Edits to a minibinder against a DALR domain protein

The target was a DALR anticodon-binding domain-containing protein from Actinomadura, possibly represented here by a single domain, and the starting design was a 74-residue minibinder. Every structure and binding outcome described here was computed, and none was measured.

Target sequence: MRYAFARAAAVGRRARDFGMRGGRPVGLERPEEQALLALLGEMPGWARHGELSGFLVRLADGFHDVYERCPALPQGEEKPGAVHAARITLAEAARIALSNGLKMIGEIPRERL

Starting design: AFDVLEKLLEKYKNKSSDKRAAVVIMFFKGLDAPGNPFDFDKKDEKKLEKKVEKVINNFDNDEAFDDFLDFDFN

Predicted complex (target, then binder):
């Protein structure tokens, strides 16, 4: 999960280096994207019931699937589009959820490993 | 602060998948603050809830998203 947090933070840094920014979260229709969104929506229940560490592992795995299969930066000859901006915004939400989760379990989030 | 996310997800549960995704994403974007996320008081939670609701109510308006997406405690 620290590794997933560092990867999520790297998406934002890479986007800034490419002159890209987050955008409206529209068109996040991939199964991997939907699974990550569902995990983010589950976080309050897990935080309330005291099994947040186990949940953060699941959240990290869900983010890794998106990171690998739904890249936020254009691949090959792709041009930047609305889906890339939406994926940047999703990665930022995941970064913040992982950061807050790590703090809640007494860990120190690190953006670079 | 997570009670706000549960409330918003229930409120918008019958909306499009894009709007439900926006609820989740904009909630966490609004939590991005330097400091302790456990110190959100009820006033701050209400402000976050209103900001997310405004974005969802103006979902087709890019300007509403721009203000919220650029919100980084400035």
């Amino acid at each position: 999960m620290r590794y997933a947090f560092a990867r999520a933070a790297a998406v934002g840094r890479r986007a800034r280096d490419f002159g890209m920014r987050g955008g409206r979260p529209v068109g996040l229709e991939r199964p991997e994207e939907q699974a990550l969104l569902a995990l983010l929506g589950e976080m309050p229940g897990w935080a309330r019931h005291g099994e947040l560490s186990g949940f953060l592992v699941r959240l990290a795995d869900g983010f890794h699937d998106v990171y690998e299969r739904c890249p936020a930066l254009p691949q090959g000859e792709e041009k930047p589009g609305a889906v890339h901006a939406a994926r940047i915004t999703l990665a930022e939400a995941a970064r913040i959820a992982l950061s807050n989760g790590l703090k809640m379990i007494g860990e120190i989030p690190r953006e670079r490993l | 602060a997570f009670d706000v996310l549960e409330k918003l997800l229930e409120k918008y549960k019958n909306k499009s998948s894009d709007k439900r995704a926006a609820v989740v994403i904009m909630f966490f974007k609004g939590l991005d603050a330097p400091g302790n996320p456990f110190d959100f008081d009820k006033k701050d939670e209400k402000k976050l809830e209103k900001k997310v609701e405004k974005v969802i109510n103006n979902f087709d308006n890019d300007e509403a998203f721009d203000d919220f997406l650029d919100f980084d405690f400035n």

In the starting model, the binder's second helix lay across a largely nonpolar surface, with Ile25 and Phe28 against target residues including Leu37, Leu40 and Ala93. The binder's first helix and the preceding Phe2 sat beside target Pro44, while its Phe38 reached target Lys103 and Met104. Its fourth helix and an adjoining loop met the target loop around Arg24 and Pro25. Acidic binder side chains formed salt bridges with target Arg21, Arg24, Arg48 and Arg95.

Each trial altered the parent sequence, meaning the best design up to that point.

1. The edit p.Val24Thr, applied to the starting design, yielded a binder predicted to be equivalent to it. In the second helix, threonine rested on target Leu40 as valine had. The two side chains have nearly the same branched shape, which probably preserved the fit despite the added hydroxyl. The edit was not kept.

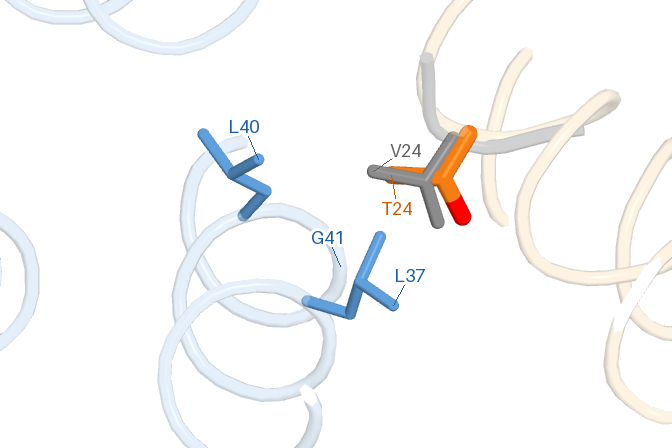
The p.Val24Thr site with target Leu37, Leu40 and Gly41, showing the old side chain in gray, the new one in orange and target residues in blue. The close-ups each come from a single predicted structure, whose polar contacts are dashed; some don't hold up in repeat predictions, and the text doesn't count them.

2. Once p.Leu5Gly was introduced, the modelled interaction persisted essentially unaltered. Leu5, in the first helix, had leaned on target Pro44, which glycine only grazed. That a whole side chain could be removed suggested that this contact contributed little. The starting design remained the parent sequence.

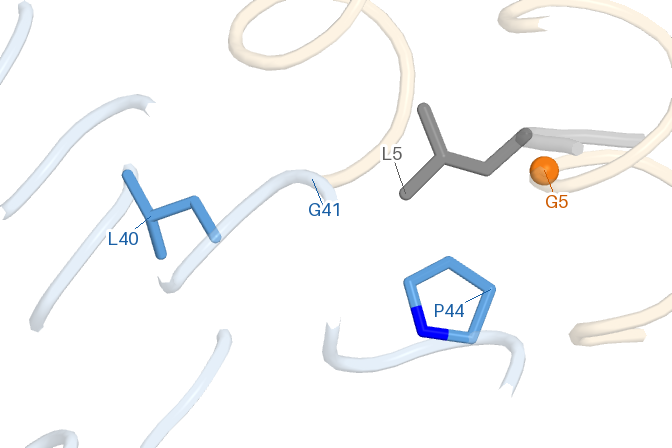
The p.Leu5Gly site with target Leu40, Gly41 and Pro44.

3. The edit p.Phe65Leu was predicted to leave the binder about as potent as the parent sequence. In the fourth helix, phenylalanine had covered target Arg24 and Pro25, whereas leucine reached only Arg24. Binder Phe68 came into contact with both, perhaps compensating for the missing ring. The edit was not retained.

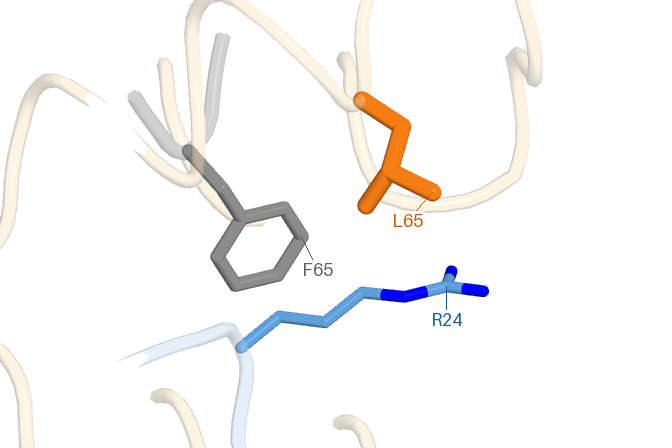
The p.Phe65Leu site with target Arg24, the old binder superimposed on the new pose.

4. As far as predicted binding went, p.Phe2Leu was beneficial. Near the binder's amino terminus, phenylalanine had touched target Met43, Pro44, Ala47 and Met104, yet leucine made no lasting contact. Elsewhere, binder Asp3, Leu5 and Val24 gained contacts while others were lost. The smaller residue may have let the helices settle differently, but the contacts did not clearly explain the gain. This variant became the parent sequence.

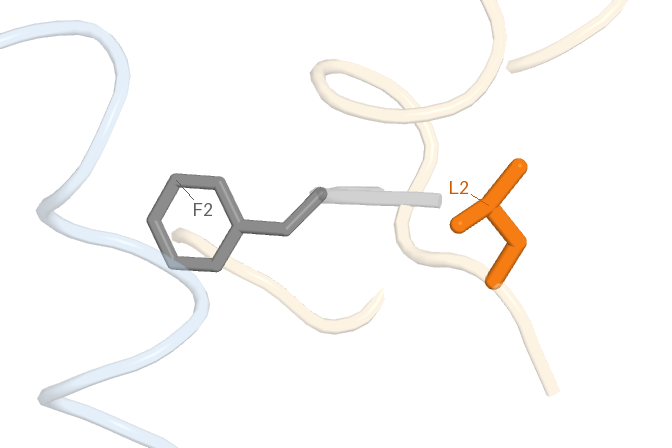
The p.Phe2Leu site, the old binder superimposed on the new pose, with no target residue near enough to draw.

5. The p.Lys29Ile variant's predicted affinity for the target decreased. Lys29, in the second helix, had only brushed target Glu92 and Ile96, while isoleucine packed against both and against Ala93. Added nonpolar contact was therefore not enough. Removing a positive charge beside Glu92 may have cost something in this parent sequence, as may the contacts lost by binder Asp3, Leu5 and Val24. The edit was discarded.

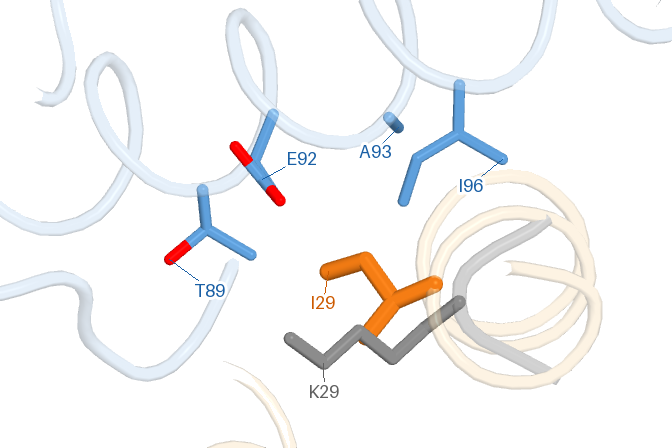
The p.Lys29Ile site with target Thr89, Glu92, Ala93 and Ile96.

6. The binder bearing p.Leu9Gln/p.Val24Ile/p.Asp62Glu underperformed the parent sequence in the prediction. Gln9, in the first helix, hydrogen-bonded to the backbone of target Gly41, which leucine had scarcely reached. Ile24 kept target Leu40 but exchanged Leu37 for Gly41, and Glu62, in the fourth helix, made only glancing contact with target Arg24. These modest changes did not single out a cause, and the set was dropped.

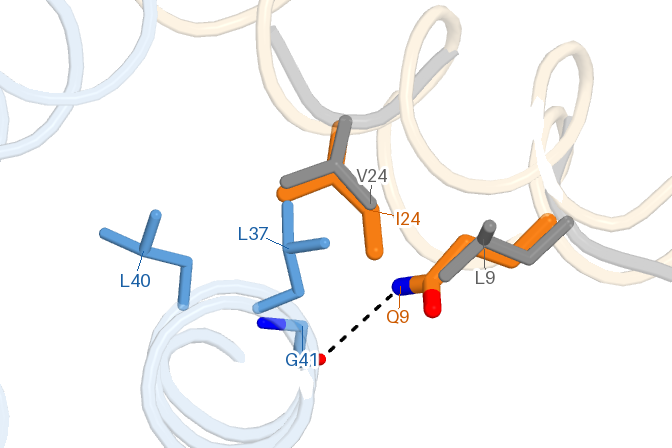
The p.Val24Ile and p.Leu9Gln sites with target Leu37, Leu40 and Gly41.

7. The pair p.Glu6Ser/p.Val24Trp, applied to the parent sequence, yielded a binder predicted to be far looser. No reliable arrangement of the complex emerged. Binder Glu6 had been only marginally near target Gly45, whereas Val24 had fitted against target Leu37 and Leu40. Crowding by the bulky tryptophan was a plausible cause, although the serine's effect could not be separated. Neither edit was kept.

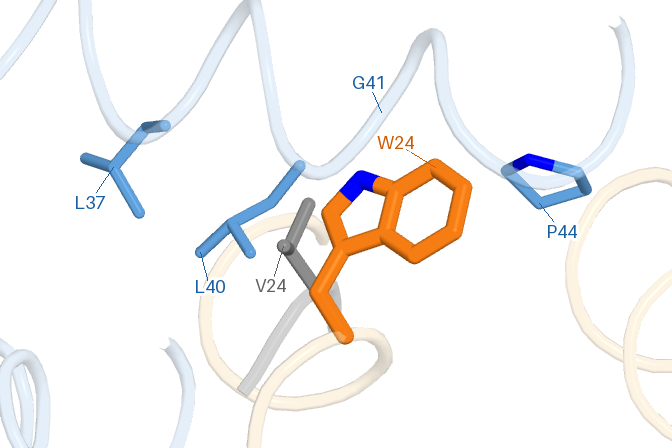
The p.Val24Trp site with target Leu37, Leu40, Gly41 and Pro44.

8. Once p.Asp3Glu was introduced, the computed interaction weakened. Aspartate, at the start of the first helix, had nestled against target Pro44 and Arg48, but glutamate hardly touched Arg48 and left Pro44. Because the charge was unchanged, side-chain length presumably mattered. A new salt bridge from binder Glu6 to target Arg48 did not make up the difference, and the parent sequence stood.

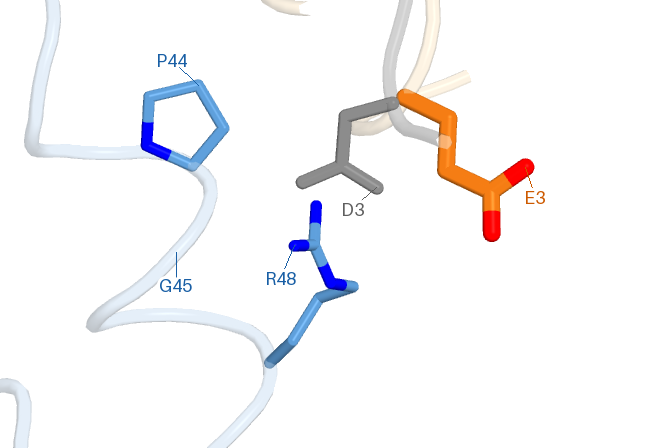
The p.Asp3Glu site with target Pro44, Gly45 and Arg48.

9. The set p.Phe28Met/p.Lys29Tyr/p.Leu69Glu was predicted to render the binder less potent than the parent sequence. Met28, in the second helix, retained target Leu40, Ala93 and Ala97 but lost Met43. Tyr29 spread over target Thr89, Glu92, Ala93 and Ile96, while Glu69, in the fourth helix, gave up leucine's contact with target Gly23. Methionine may have filled the nonpolar patch less well than a ring, but no edit was tested alone. All were discarded.

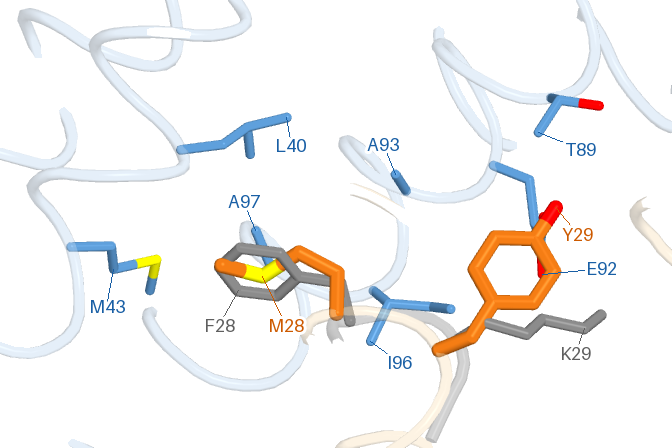
The p.Phe28Met and p.Lys29Tyr sites with target Leu40, Met43, Thr89, Glu92, Ala93, Ile96 and Ala97.

10. For predicted binding, p.Asp18Asn was neutral. Asparagine, early in the second helix, still lay against target Val26 but lacked aspartate's hydrogen bond to the backbone of target Gly27. Neither that bond nor the charge appeared essential, although new contacts from binder Ala21 and Phe59 to the same target loop may have offset the loss. Asp18 was retained.

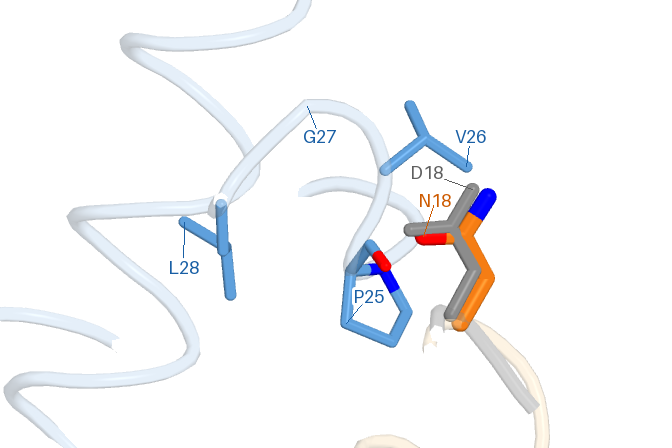
The p.Asp18Asn site with target Pro25, Val26, Gly27 and Leu28.

11. The p.Ser17Ala/p.Phe38Glu variant's modelled affinity decreased. Alanine, in the second helix, could not make serine's hydrogen bond to target Gln34. In the binder's loop, Phe38 had covered target Met43, Pro44, Ala47 and Met104, of which glutamate kept only Met104. A carboxylate is a poor match for such a nonpolar surface, but either edit could have contributed. The pair was not carried forward.

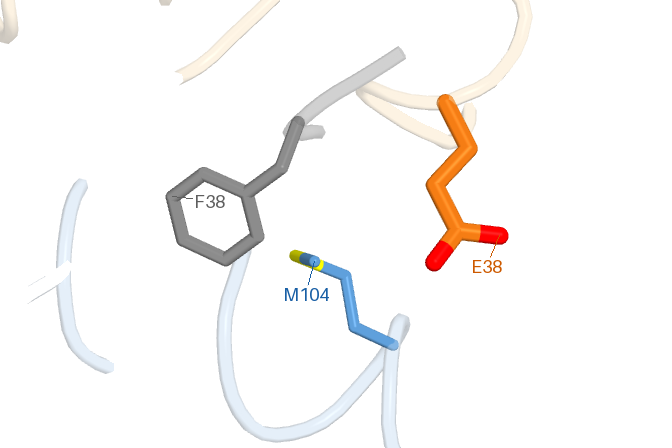
The p.Phe38Glu site with target Met104, the old binder superimposed on the new pose.

12. The binder bearing p.Ala22Val was predicted to underperform the parent sequence. Both residues, in the second helix, rested on target Pro25, so the extra bulk gained no new partner there. Valine may have been too large for this close approach, and it also favors helices less than alanine does. Ala22 stayed.

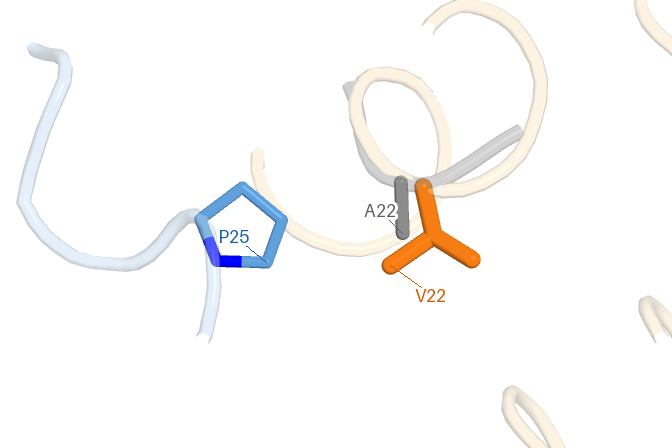
The p.Ala22Val site with target Pro25.

13. The set p.Gly30Ala/p.Asp41Pro/p.Asp62Glu, applied to the parent sequence, yielded a binder predicted to be tighter. Glu62 lay against target Arg24, with which aspartate had kept no stable contact in the parent sequence. Binder positions 30 and 41 stayed clear of the target, but alanine may have steadied the second helix and proline stiffened a loop. Credit could not be apportioned, particularly as p.Asp62Glu had also featured in the unfavorable trial 6. All three edits were carried forward.

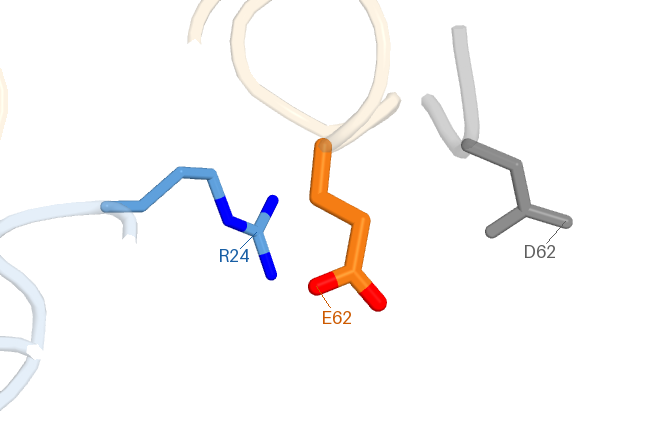
The p.Asp62Glu site with target Arg24, the old binder superimposed on the new pose.

14. Once p.Ala1Ser/p.Asp67Glu was introduced, the predicted interaction strengthened. Neither the binder's first residue nor position 67, in its fourth helix, engaged the target before or after, so contacts offered no explanation. Glutamate suits a helix better than aspartate, which might have helped indirectly, though it was not tested alone. Both edits joined the parent sequence.

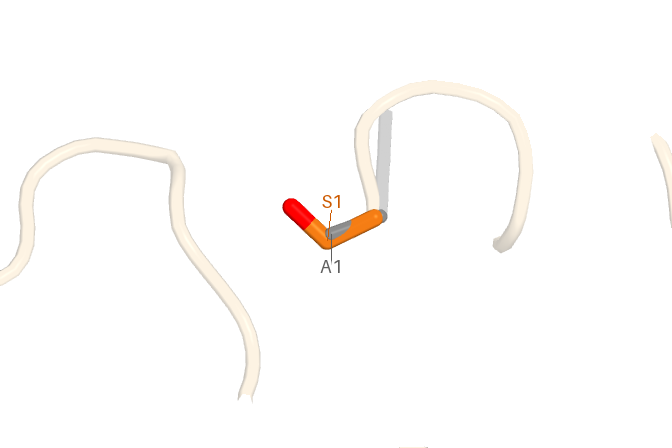
The p.Ala1Ser site, with no target residue near enough to draw.

15. The pair p.Glu10Lys/p.Lys29Ile was predicted to leave the binder about equally potent. Position 10, in the first helix, stayed away from the target. Binder Lys29 had by now formed a salt bridge with target Glu92, which isoleucine traded for nonpolar contact with target Ile96. The contrast with trial 5 could have reflected the different parent sequence or the accompanying lysine. The pair was not adopted.

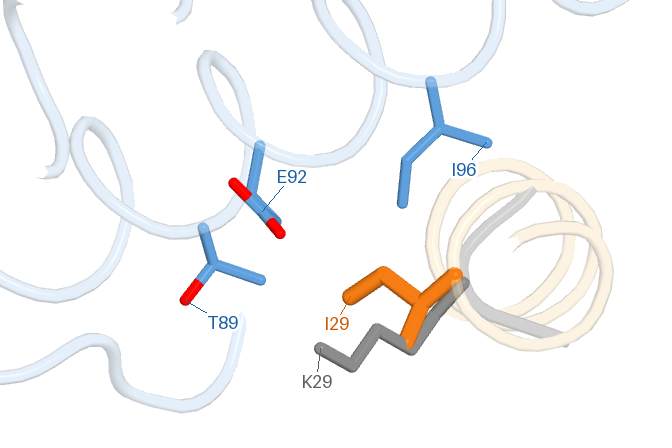
The p.Lys29Ile site with target Thr89, Glu92 and Ile96.

16. As far as predicted binding went, p.Phe38Glu was severely detrimental. The ring had sat against target Met43, Asn100 and Met104, whereas glutamate held no lasting contact, and binder Ser17 also lost its hydrogen bond to target Gln34. This trial isolated an edit from trial 11 and supported the inference that the loop needed a nonpolar anchor here. Phe38 was kept.

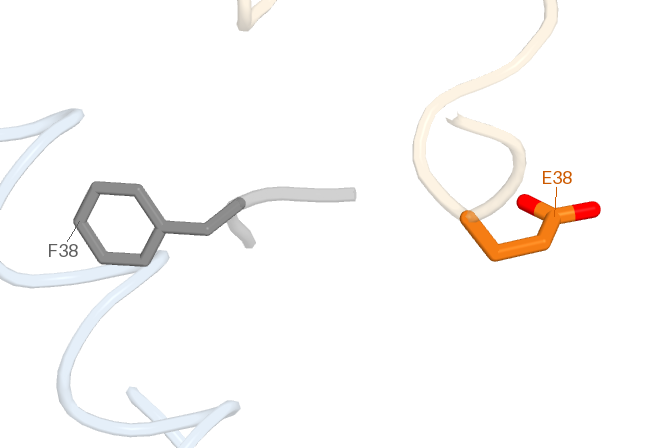
The p.Phe38Glu site, the old binder superimposed on the new pose, with no target residue near enough to draw.

17. The p.Leu9Gln/p.Val24Ile variant's computed affinity was maintained. Binder Gln9 again hydrogen-bonded to the backbone of target Gly41, and Ile24 added Gly41 to valine's contact with target Leu40. As in trial 6, these additions brought no net benefit, although this parent sequence tolerated them. The edits were not kept.

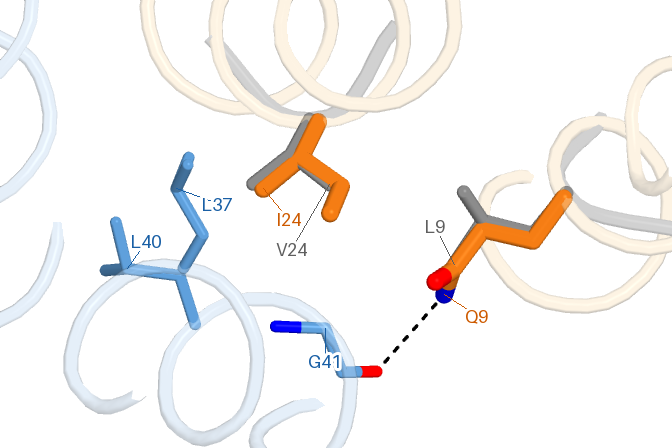
The p.Val24Ile and p.Leu9Gln sites with target Leu37, Leu40 and Gly41.

The best design overall came from trial 14 and carried p.Ala1Ser/p.Phe2Leu/p.Gly30Ala/p.Asp41Pro/p.Asp62Glu/p.Asp67Glu. It was predicted to bind far better than the starting design, with a confidently modelled interface.

Final design: SLDVLEKLLEKYKNKSSDKRAAVVIMFFKALDAPGNPFDFPKKDEKKLEKKVEKVINNFDNEEAFDEFLDFDFN

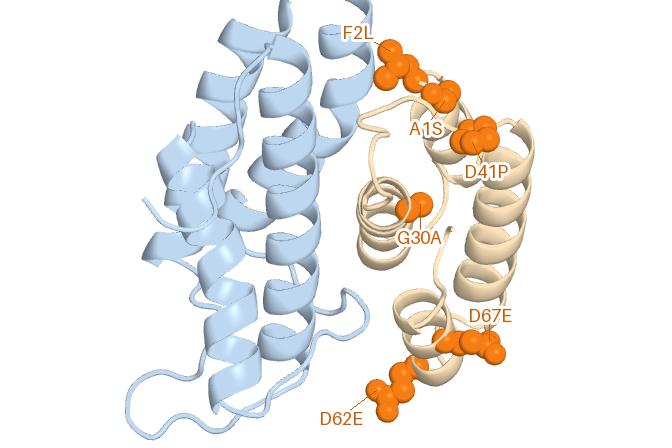
The whole final complex, with the target in pale blue, the binder in pale orange and the side chains that differ from the start as orange spheres.

The predictions favored a nonpolar core, with binder Ile25 and Phe28 on the surface around target Leu37, Leu40 and Ala93, and Phe38 against target Met43 and Met104. The evidence was strongest for Phe38, since Ile25 was never varied and Phe28 changed only alongside other edits. Compact residues suited the close approaches: alanine at binder position 22 against target Pro25, and valine, threonine or, in one parent sequence, isoleucine at position 24 against target Leu40. Leucine was preferred to phenylalanine at binder position 2.

Around this core, the final model paired binder Glu6, Lys29 and Asp32 with target Arg48, Glu92 and Arg95, respectively, while binder Phe59, Asp60, Glu62 and Phe65 held the target's Arg24 loop. Binder positions 5, 18 and 65 tolerated the replacements tried, and some gains came with edits away from the interface, possibly by steadying the fold. The predictions disfavored glutamate at binder positions 38 and 3, valine at 22 and, less certainly, tryptophan at 24, and they did not reward extra contacts for their own sake.